# Reviewing an antibody Fv against a FeoA-like protein

The starting design is an antibody Fv modelled against a ferrous iron transporter FeoA-like domain-containing protein from Clostridia. Its VH loops lie across the target's strands and reach the C-terminal tail, while VL CDR-L1 sits between strands and helices. All structures and binding outcomes here are computational estimates, and none has been measured.

Target sequence: MKLYEGKIGRTYIVESVLVEQKITRRLEALGVNEQTPITIMNKKGSGTLIIKVRGTRLALGRRIAEGIDMREARPDEWR

Starting design: VH: QVQLVQSGAEVKKPGASVKVSCKGSGYTFADLIMHWVRQAPGQRLEWIGEIIPWHGDTYYNQKFKGRVTLTVDISASTAYMELSSLRSEDTAVYYCAREYFSEDDLRGLDVWGQGTLVTVSS VL: DVVMTQSPLSLPVTPGEPASISCRSSQSLSQIFLVIALNWYLQKPGQSPQLLIYGVSNRASGVPDRFSGSGSGTDFTLKISRVEAEDVGVYYCMQNTIAPLTFGQGTKVEIK

Co-folded model of the target and the binder:
């Protein structure tokens, strides 16, 4: 599933980041790495997605959030 | 009206543990993140960690890693902070605070508990 | 960790006059993809902190319009256009942009 399709208050696990390399490197530096849990905090009416990753808050535009593949977290992956 | 009500003051000896409770009311407890913050006498506020009640995910300040455990009881709308291996420098007022967020509004720590004094003395 | 540095640390004021408190972060909070979560709190004597300003410039519910916040990057300011006696206490800035969440040292505002 795409990160943009996620529901507010849910945590998902990053499977891949499929955006241009410069953006991918920046996201990875901010903690958006494969197998990292991401919690969706907010979806703005503009299409901007607010997430929390390892306590840091990020705002991602729709295009970037549609380029990130996610899966459901298993119970043992919460932490 | 949204309230966070904490357990009462504690006096502990060095090496003991303390568990502080924080009961939320006036909102859906599982929807929002709970934080714990302490304030030692004359010191700035210091963040301890956070817990996401709907699945129990926690994130701790590395200063406290290994000594702090955050838990929740959703059915009782209550969060808990347990701090082990207490030292005299752990003497502080401990607060719970909820993190509010909505579609256009990321308020952060908007409602705080009344605080719980934990005194660690020999 | 992002260090938050407030100035002044003590601010004696005369009622009816303006007051201004500065908060500087050790890293820019205005970086790409980061959400600026810079908040101001007032801790009145014997009370827990109460939220005044969130997201740099938004007043919390019930906060009078004499309080305003501004800033970007590393520099943030809380202004009180006309200080009232009820405004005494310790003011803290807080950032929740970059983990871990950190507070400034506090600014004690008191009536002189």
């Amino acid at each position: 599933m795409k990160l943009y399709e996620g529901k507010i208050g849910r945590t998902y696990i990053v499977e891949s980041v499929l955006v241009e390399q410069k953006i991918t490197r920046r996201l990875e530096a901010l903690g958006v790495n494969e197998q990292t849990p991401i919690t969706i905090m907010n979806k703005k009416g503009s299409g901007t997605l607010i997430i929390k990753v390892r306590g840091t808050r990020l705002a991602l535009g729709r295009r970037i959030a549609e380029g990130i593949d996610m899966r459901e977290a298993r119970p043992d992956e919460w932490r | 009206q949204v309230q966070l009500v904490q357990s009462g003051a504690e006096v502990k000896k060095p090496g003991a543990s303390v568990k502080v409770s924080c009961k939320g009311s006036g909102y859906t407890f599982a929807d929002l993140i709970m934080h714990w913050v302490r304030q030692a006498p004359g010191q700035r506020l210091e963040w301890i960690g956070e817990i996401i009640p709907w699945h129990g995910d926690t994130y701790y300040n590395q200063k406290f890693k290994g000594r702090v455990t955050l838990t929740v009881d959703i059915s009782a709308s209550t969060a808990y902070m347990e701090l082990s291996s207490l030292r005299s420098e752990d003497t502080a007022v401990y607060y719970c605070a909820r993190e509010y967020f909505s579609e256009d509004d990321l308020r952060g720590l908007d409602v705080w508990g009344q605080g719980t004094l934990v005194t660690v003395s020999s | 960790d992002v260090v938050m540095t407030q100035s002044p640390l003590s601010l004696p004021v005369t009622p009816g006059e303006p007051a201004s408190i500065s908060c500087r972060s050790s890293q820019s909070l205005s970086q790409i993809f980061l959400v600026i979560a810079l908040n101001w709190y007032l801790q009145k004597p014997g009370q827990s902190p109460q939220l005044l300003i969130y997201g740099v410039s938004n007043r919390a519910s019930g906060v009078p319009d004499r309080f305003s916040g501004s800033g970007s990057g590393t520099d943030f300011t809380l202004k009180i256009s006309r200080v009232e006696a009820e405004d005494v206490g310790v003011y803290y800035c807080m950032q929740n942009t970059i983990a871990p969440l950190t507070f400034g040292q506090g600014t004690k505002v008191e009536i002189k």

Numbering is sequential along each chain. Binder residues carry a VH or VL label, and unlabelled residues are the target's.

VL Phe33 rests among Ile23, Arg26, Leu27, Leu30, Leu60 and Ile64. VH Glu50 forms a salt bridge with Lys52, and VH Glu99 pairs with both Lys52 and Arg57. In CDR-H2, VH Trp54 lies against Arg10, while VH His55 and VH Asp57 meet Trp78.

## Round 1: VL F33Y

VL F33Y is predicted to be neutral, and the start remains the working design. Tyrosine keeps the backbone hydrogen bond with Ala59 and all the packing except that with Ile23. This largely hydrophobic patch seems to tolerate a hydroxyl without rewarding it.

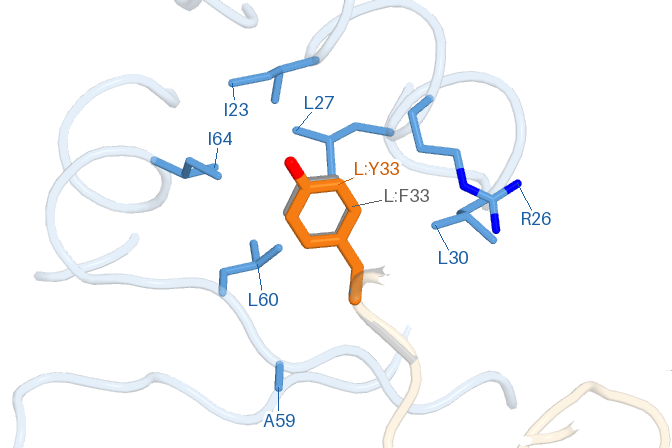
VL F33Y, with the old side chain in gray, the new one in orange, and target residues including Ile23, Leu27 and Leu30 in blue. Dashes in these pictures mark polar contacts in a single prediction; the discussion ignores those that don't recur across predictions.

## Round 2: VL F33E

With VL F33E, computed binding goes down. The variant cannot be placed reliably, so its contacts are unknown. Trading an aromatic ring for a carboxylate among leucines and isoleucines probably sacrifices packing and buries a charge.

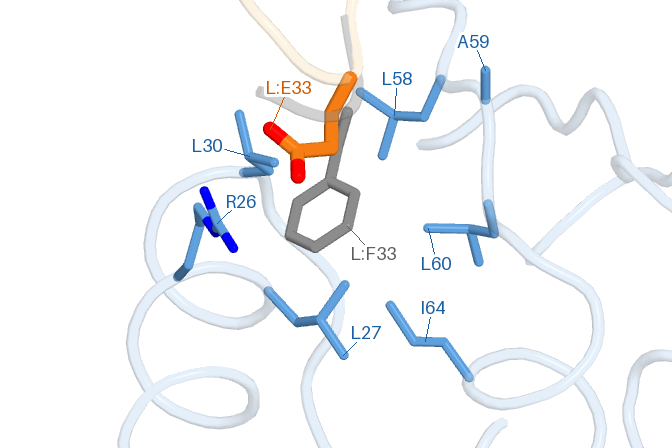
VL F33E beside Arg26, Leu27, Leu30 and Leu60.

## Round 3: VH E50Q, T58L and L106Y

Together, VH E50Q, T58L and L106Y underperform in silico. Beforehand, VH Glu50 pairs with Lys52, VH Thr58 grazes Arg79 and VH Leu106 rests on Ile50. No trustworthy arrangement emerges afterward. Lost charge or added bulk could be responsible, but the effects cannot be separated.

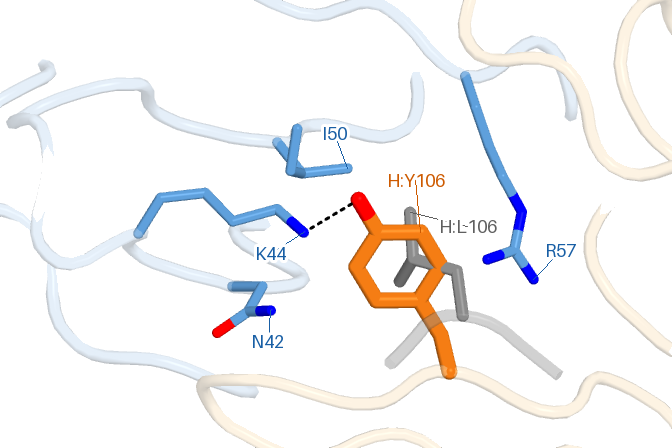
VH L106Y with Asn42, Lys44, Ile50 and Arg57.

## Round 4: VH W54D

VH W54D leaves predicted binding about the same and is not kept. Aspartate still lies against Arg10, adding a salt bridge to it and a hydrogen bond to the Thr11 backbone. Elsewhere, packing appears at Met41 and Arg57, while VH Ile33 leaves Lys52. The gains may merely offset that loss and the missing ring.

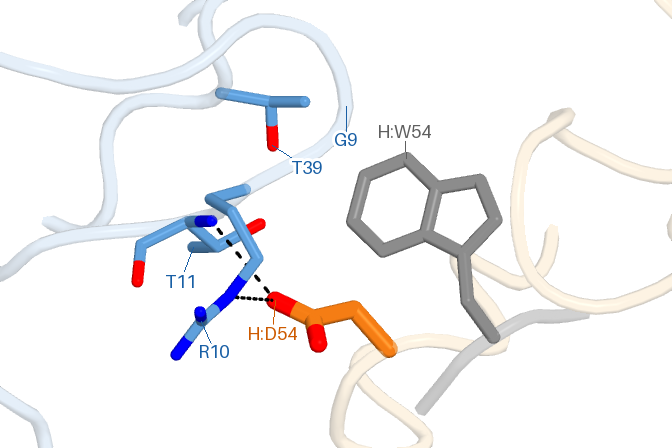
VH W54D near Gly9, Arg10, Thr11 and Thr39.

## Round 5: VL F33R

The VL F33R variant is expected to be a weaker binder. Its placement is uncertain, but arginine presumably suits the pocket around Leu27 and Leu60 poorly. With both charges disfavored and tyrosine tolerated, the site appears to prefer an uncharged ring.

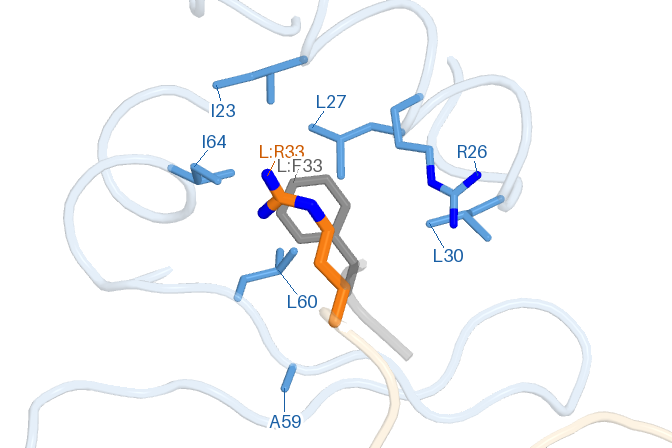
VL F33R among Ile23, Arg26, Leu27 and Leu60.

## Round 6: VL L34F

Computed binding holds level with VL L34F, so leucine stays. Where leucine only brushes Leu30 and Thr56 through Leu58, phenylalanine settles against Leu30 and Leu58. VL Phe33 also reaches Leu58, and VH Glu50 gains a salt bridge with Arg57 as VH Glu99 loses its own with Lys52. The extra packing brings no net predicted advantage.

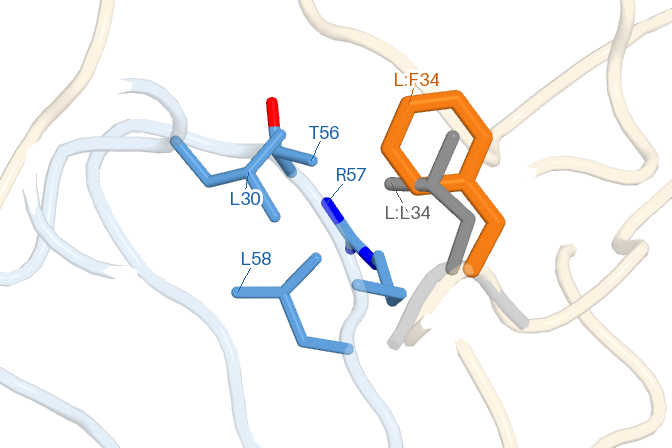
VL L34F alongside Leu30, Thr56, Arg57 and Leu58.

## Round 7: VH E50S, D104S and L106V

Predicted binding is weaker with VH E50S, D104S and L106V. The set removes an acid paired with Lys52, removes another lying loosely near Asn42, Lys44 and Gly45, and shortens the side chain covering Ile50. Any of these could matter, and the modelled complex is too uncertain to show what replaces them.

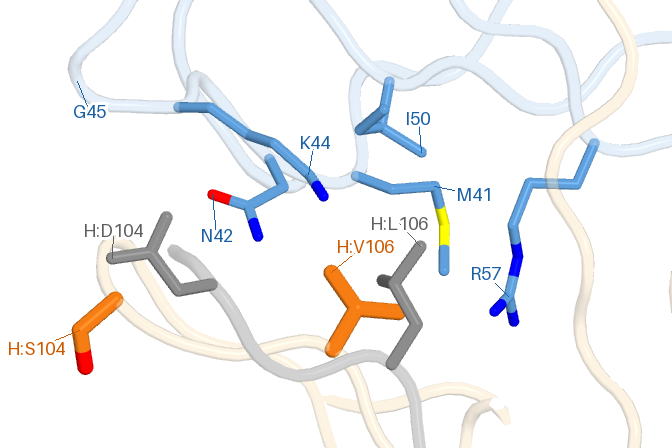
VH L106V and D104S with Asn42, Lys44, Gly45 and Ile50.

## Round 8: VH I33D

VH I33D is predicted to be strongly deleterious. Isoleucine leans on Lys52, and no dependable structure is available for aspartate. An acid beside lysine may look attractive, but VH Glu50 and VH Glu99 already engage that residue. Another carboxylate may crowd like charges while removing nonpolar cover.

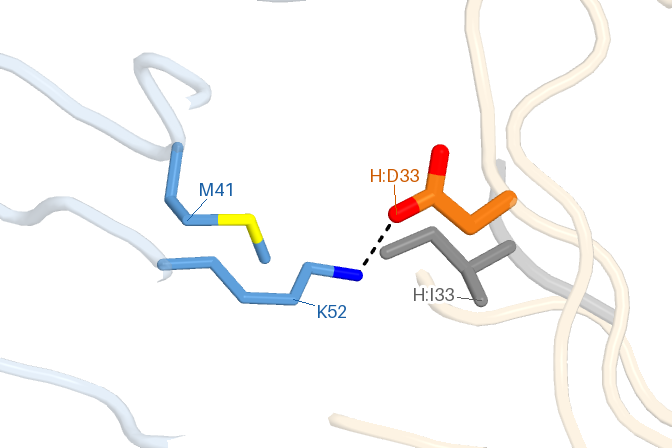
VH I33D next to Met41 and Lys52.

## Round 9: VH W54N

VH W54N performs on a par with the working design in silico and is set aside. Asparagine gives up the Arg10 packing without finding a stable partner, and VH Ile33 loses touch with Lys52. The tryptophan apparently contributes little in this setting.

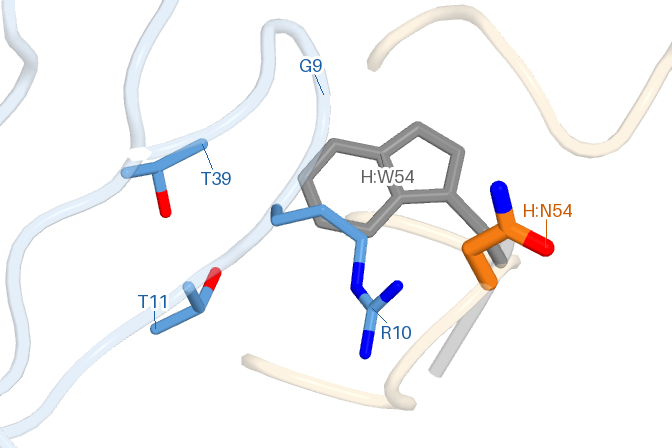
VH W54N with Gly9, Arg10, Thr11 and Thr39.

## Round 10: VH W54E

VH W54E is predicted to be neutral and is not retained. Glutamate only skims Gly9, forming no salt bridge with Arg10, and VH Ile33 again parts from Lys52. A nearby opposite charge does not guarantee an ion pair.

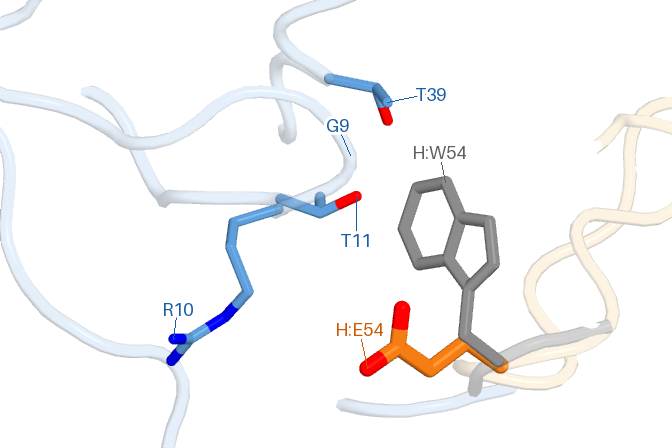
VH W54E beside Gly9, Arg10 and Thr11.

## Round 11: VH D57L

With VH D57L, computed binding goes up sharply, and this variant becomes the working design. Aspartate contacts Trp78 and hydrogen-bonds to the Arg79 backbone, whereas leucine drops that bond and nestles against both Pro37 and Trp78.

The backbones of VH Pro53 and VH Trp54 now bond to Arg79, and VH Trp54 reaches Pro75, although VH Ile33 loses Lys52. A nonpolar side chain likely suits the proline and tryptophan rings better than a charge does, helping the tail settle along CDR-H2.

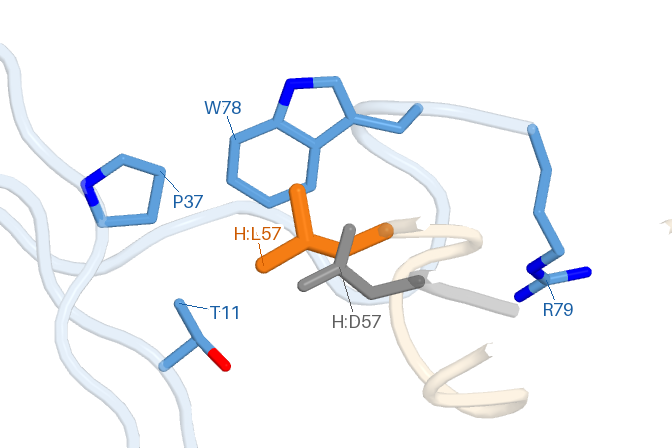
VH D57L with Thr11, Pro37, Trp78 and Arg79.

## Round 12: VH W54Y

VH W54Y outperforms the working design in silico and is carried forward with VH D57L. Like tryptophan, tyrosine lies against Arg10 and Pro75 and bonds through its backbone to Arg79. These unchanged contacts do not explain the gain.

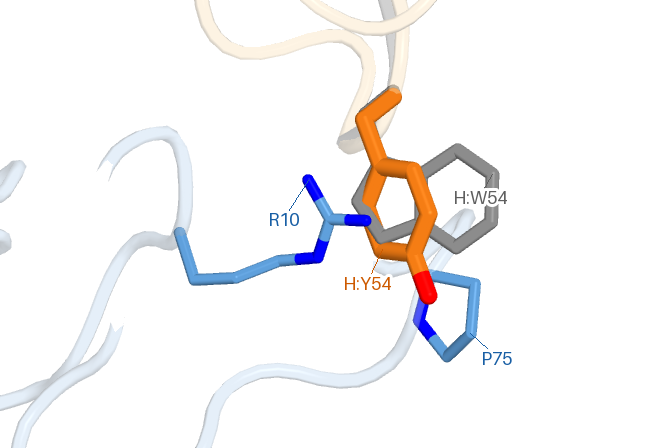
VH W54Y with Arg10 and Pro75.

## Round 13: VH Y54N, H55N and L57I

Combining VH Y54N, H55N and L57I makes predicted binding much weaker. VH Asn54 exchanges the Arg10, Pro75 and Arg79 contacts for a hydrogen bond to the Gly9 backbone. VH Asn55 holds Thr11 and Trp78 but lacks the backbone bonds that VH His55 makes along the tail. VH Ile57 still meets Pro37 and Trp78.

Nearby, VH Ile52 loses Thr39 and VH Pro53 loses Arg79. Release of the tail is a plausible cause, though no single substitution can be blamed.

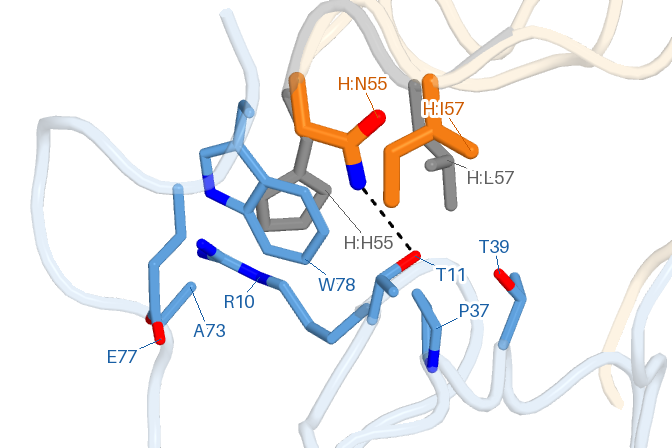
VH H55N and L57I near Thr11, Pro37, Ala73 and Trp78.

## Round 14: VH Y54D with VL I32Y and L34W

VH Y54D with VL I32Y and L34W underperforms by a wide margin in silico. VH Asp54 bonds to Arg10 and the Thr11 backbone but surrenders Pro75 and Arg79. VH His55 loses Thr11, and VH Ile33 shifts from Met41 to Lys52.

VL Tyr32 only grazes Ile23 and Arg26, where isoleucine rests against Arg26, and VL Trp34 remains peripheral despite its size. Losses on either chain may contribute.

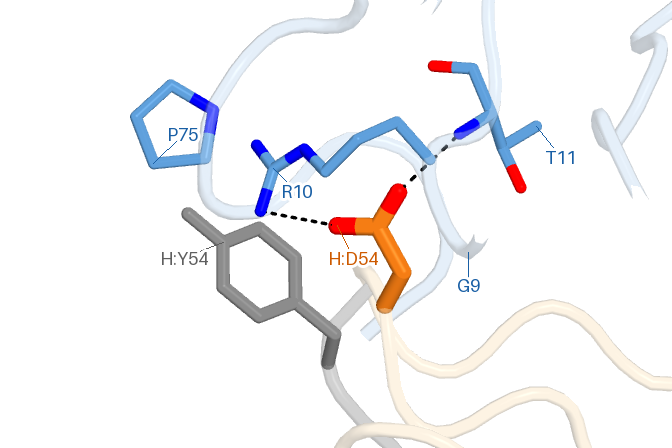
VH Y54D with Gly9, Arg10, Thr11 and Pro75.

## Round 15: VH H55Q

VH H55Q is predicted to be deleterious. Histidine hydrogen-bonds to the Thr11 and Arg74 backbones, fits against Thr11, Ala73 and Trp78, and pairs its main chain with Pro75, Glu77, Trp78 and Arg79. Glutamine retains only the Thr11 and Trp78 packing and the Trp78 backbone bond. The compact ring seems to organize the tail in a way the flexible amide cannot.

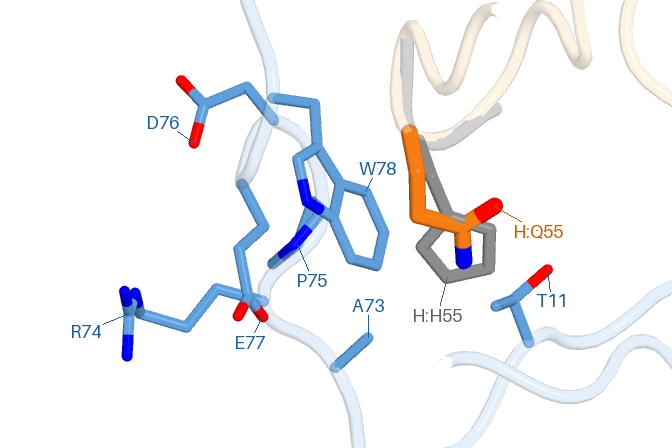
VH H55Q beside Thr11 and the stretch from Ala73 to Trp78.

## Round 16: VH E50D with VL N96L and I98Q

VH E50D with VL N96L and I98Q is predicted to be beneficial, and all three join the working design. The shorter acid preserves the Lys52 salt bridge. VL Leu96 bonds through its backbone to Arg57, which asparagine only brushes, while VL Gln98 stays at the margin near Gly55 and Thr56.

VH Tyr59 gains a hydrogen bond to the Arg54 backbone and packing with Gly55, and VL Ala99 moves its backbone bond from Thr56 to Gly55. Meanwhile, VH Glu99 loses Lys52 and VL Ala37 loses Arg57. Better seating around Arg54 through Arg57 may explain the result, but credit belongs to the set.

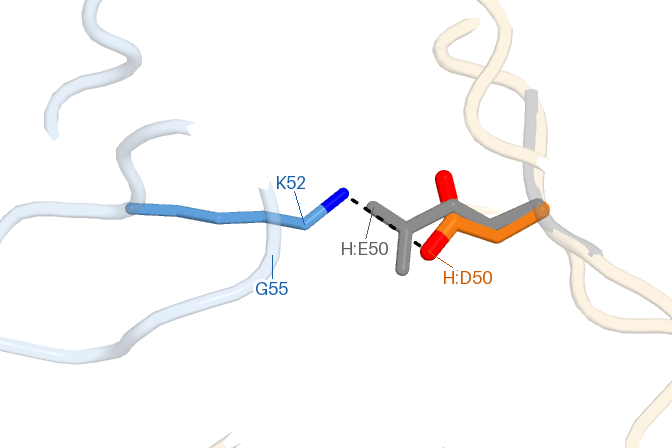
VH E50D with Lys52 and Gly55.

## Round 17: VH Y54D

On its own, VH Y54D sends computed binding down. Aspartate gains an Arg10 salt bridge and a bond to the Thr11 backbone but forfeits Pro75 and Arg79. VH Pro53 also releases Arg79, and VH His55 loses Thr11. Aspartate is neutral against tryptophan in round 4, possibly because the position has no tail contacts to lose there.

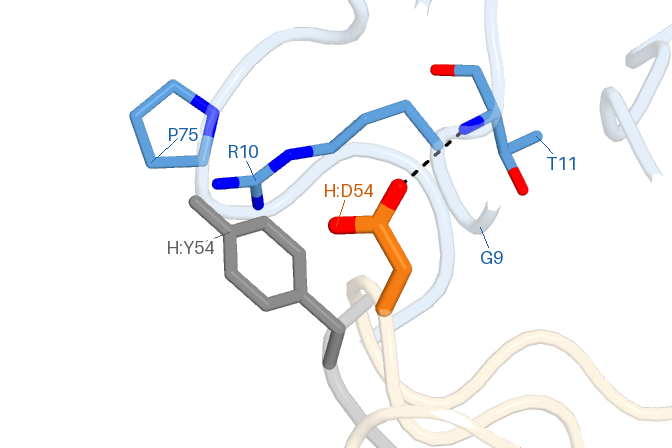
VH Y54D near Gly9, Arg10, Thr11 and Pro75.

## Round 18: VH H55S

VH H55S is expected to give a weaker binder and is not adopted. Serine hydrogen-bonds to Thr11 and holds Trp78, but histidine's other tail contacts vanish. VH Pro53 and VH Tyr54 also let go of the tail, suggesting that histidine supports its neighbors.

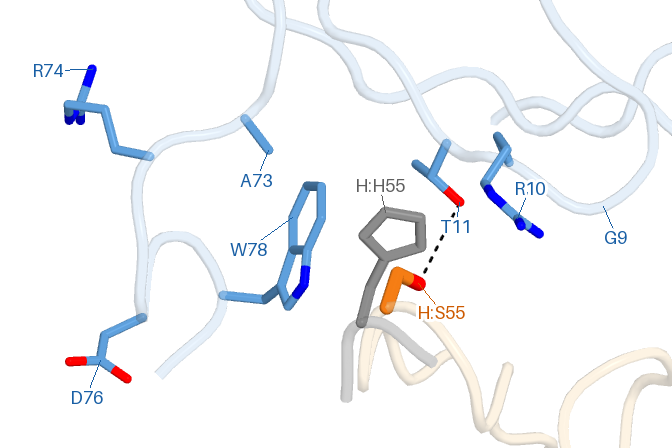
VH H55S with Thr11, Ala73, Arg74 and Trp78.

## The design with VH E50D, W54Y and D57L and VL N96L and I98Q

The working design from round 16 ranks best overall, with far stronger predicted binding than the start and a confidently modelled interface.

Final design: VH: QVQLVQSGAEVKKPGASVKVSCKGSGYTFADLIMHWVRQAPGQRLEWIGDIIPYHGLTYYNQKFKGRVTLTVDISASTAYMELSSLRSEDTAVYYCAREYFSEDDLRGLDVWGQGTLVTVSS VL: DVVMTQSPLSLPVTPGEPASISCRSSQSLSQIFLVIALNWYLQKPGQSPQLLIYGVSNRASGVPDRFSGSGSGTDFTLKISRVEAEDVGVYYCMQLTQAPLTFGQGTKVEIK

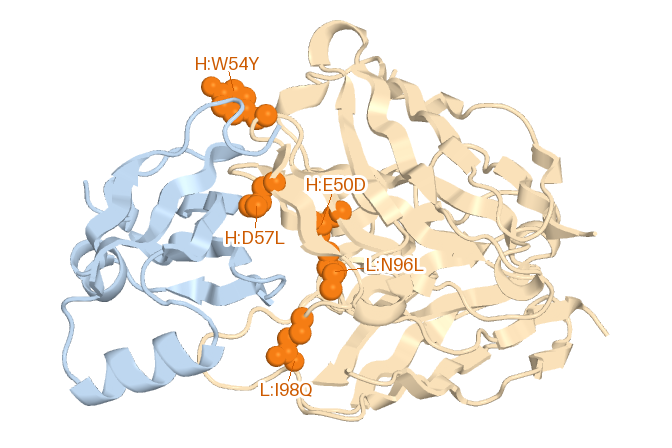
The whole final complex, with the target in pale blue, the binder in pale orange and side chains that differ from the start as orange spheres.

## What this target wants from a binder

Along the target's tail, the predictions favor nonpolar leucine at VH 57 against Pro37 and Trp78, tyrosine at VH 54 against Arg10 and Pro75, and histidine at VH 55 linking Thr11 to the tail.

Around Lys52 and Arg57, they favor hydrophobic VH Ile33 beside an acid at VH 50, best seen as aspartate together with VL Leu96 and VL Gln98. VH Glu99, VH Phe101 and VL Val35 also carry the modelled interface, though alternatives are untested. The helical patch favors phenylalanine or tyrosine at VL 33.

The predictions argue against charge at VL 33, aspartate at VH 33 or VH 57, and glutamine or serine at VH 55. Once the tail is engaged, they also disfavor trading the ring at VH 54 for a salt bridge with Arg10.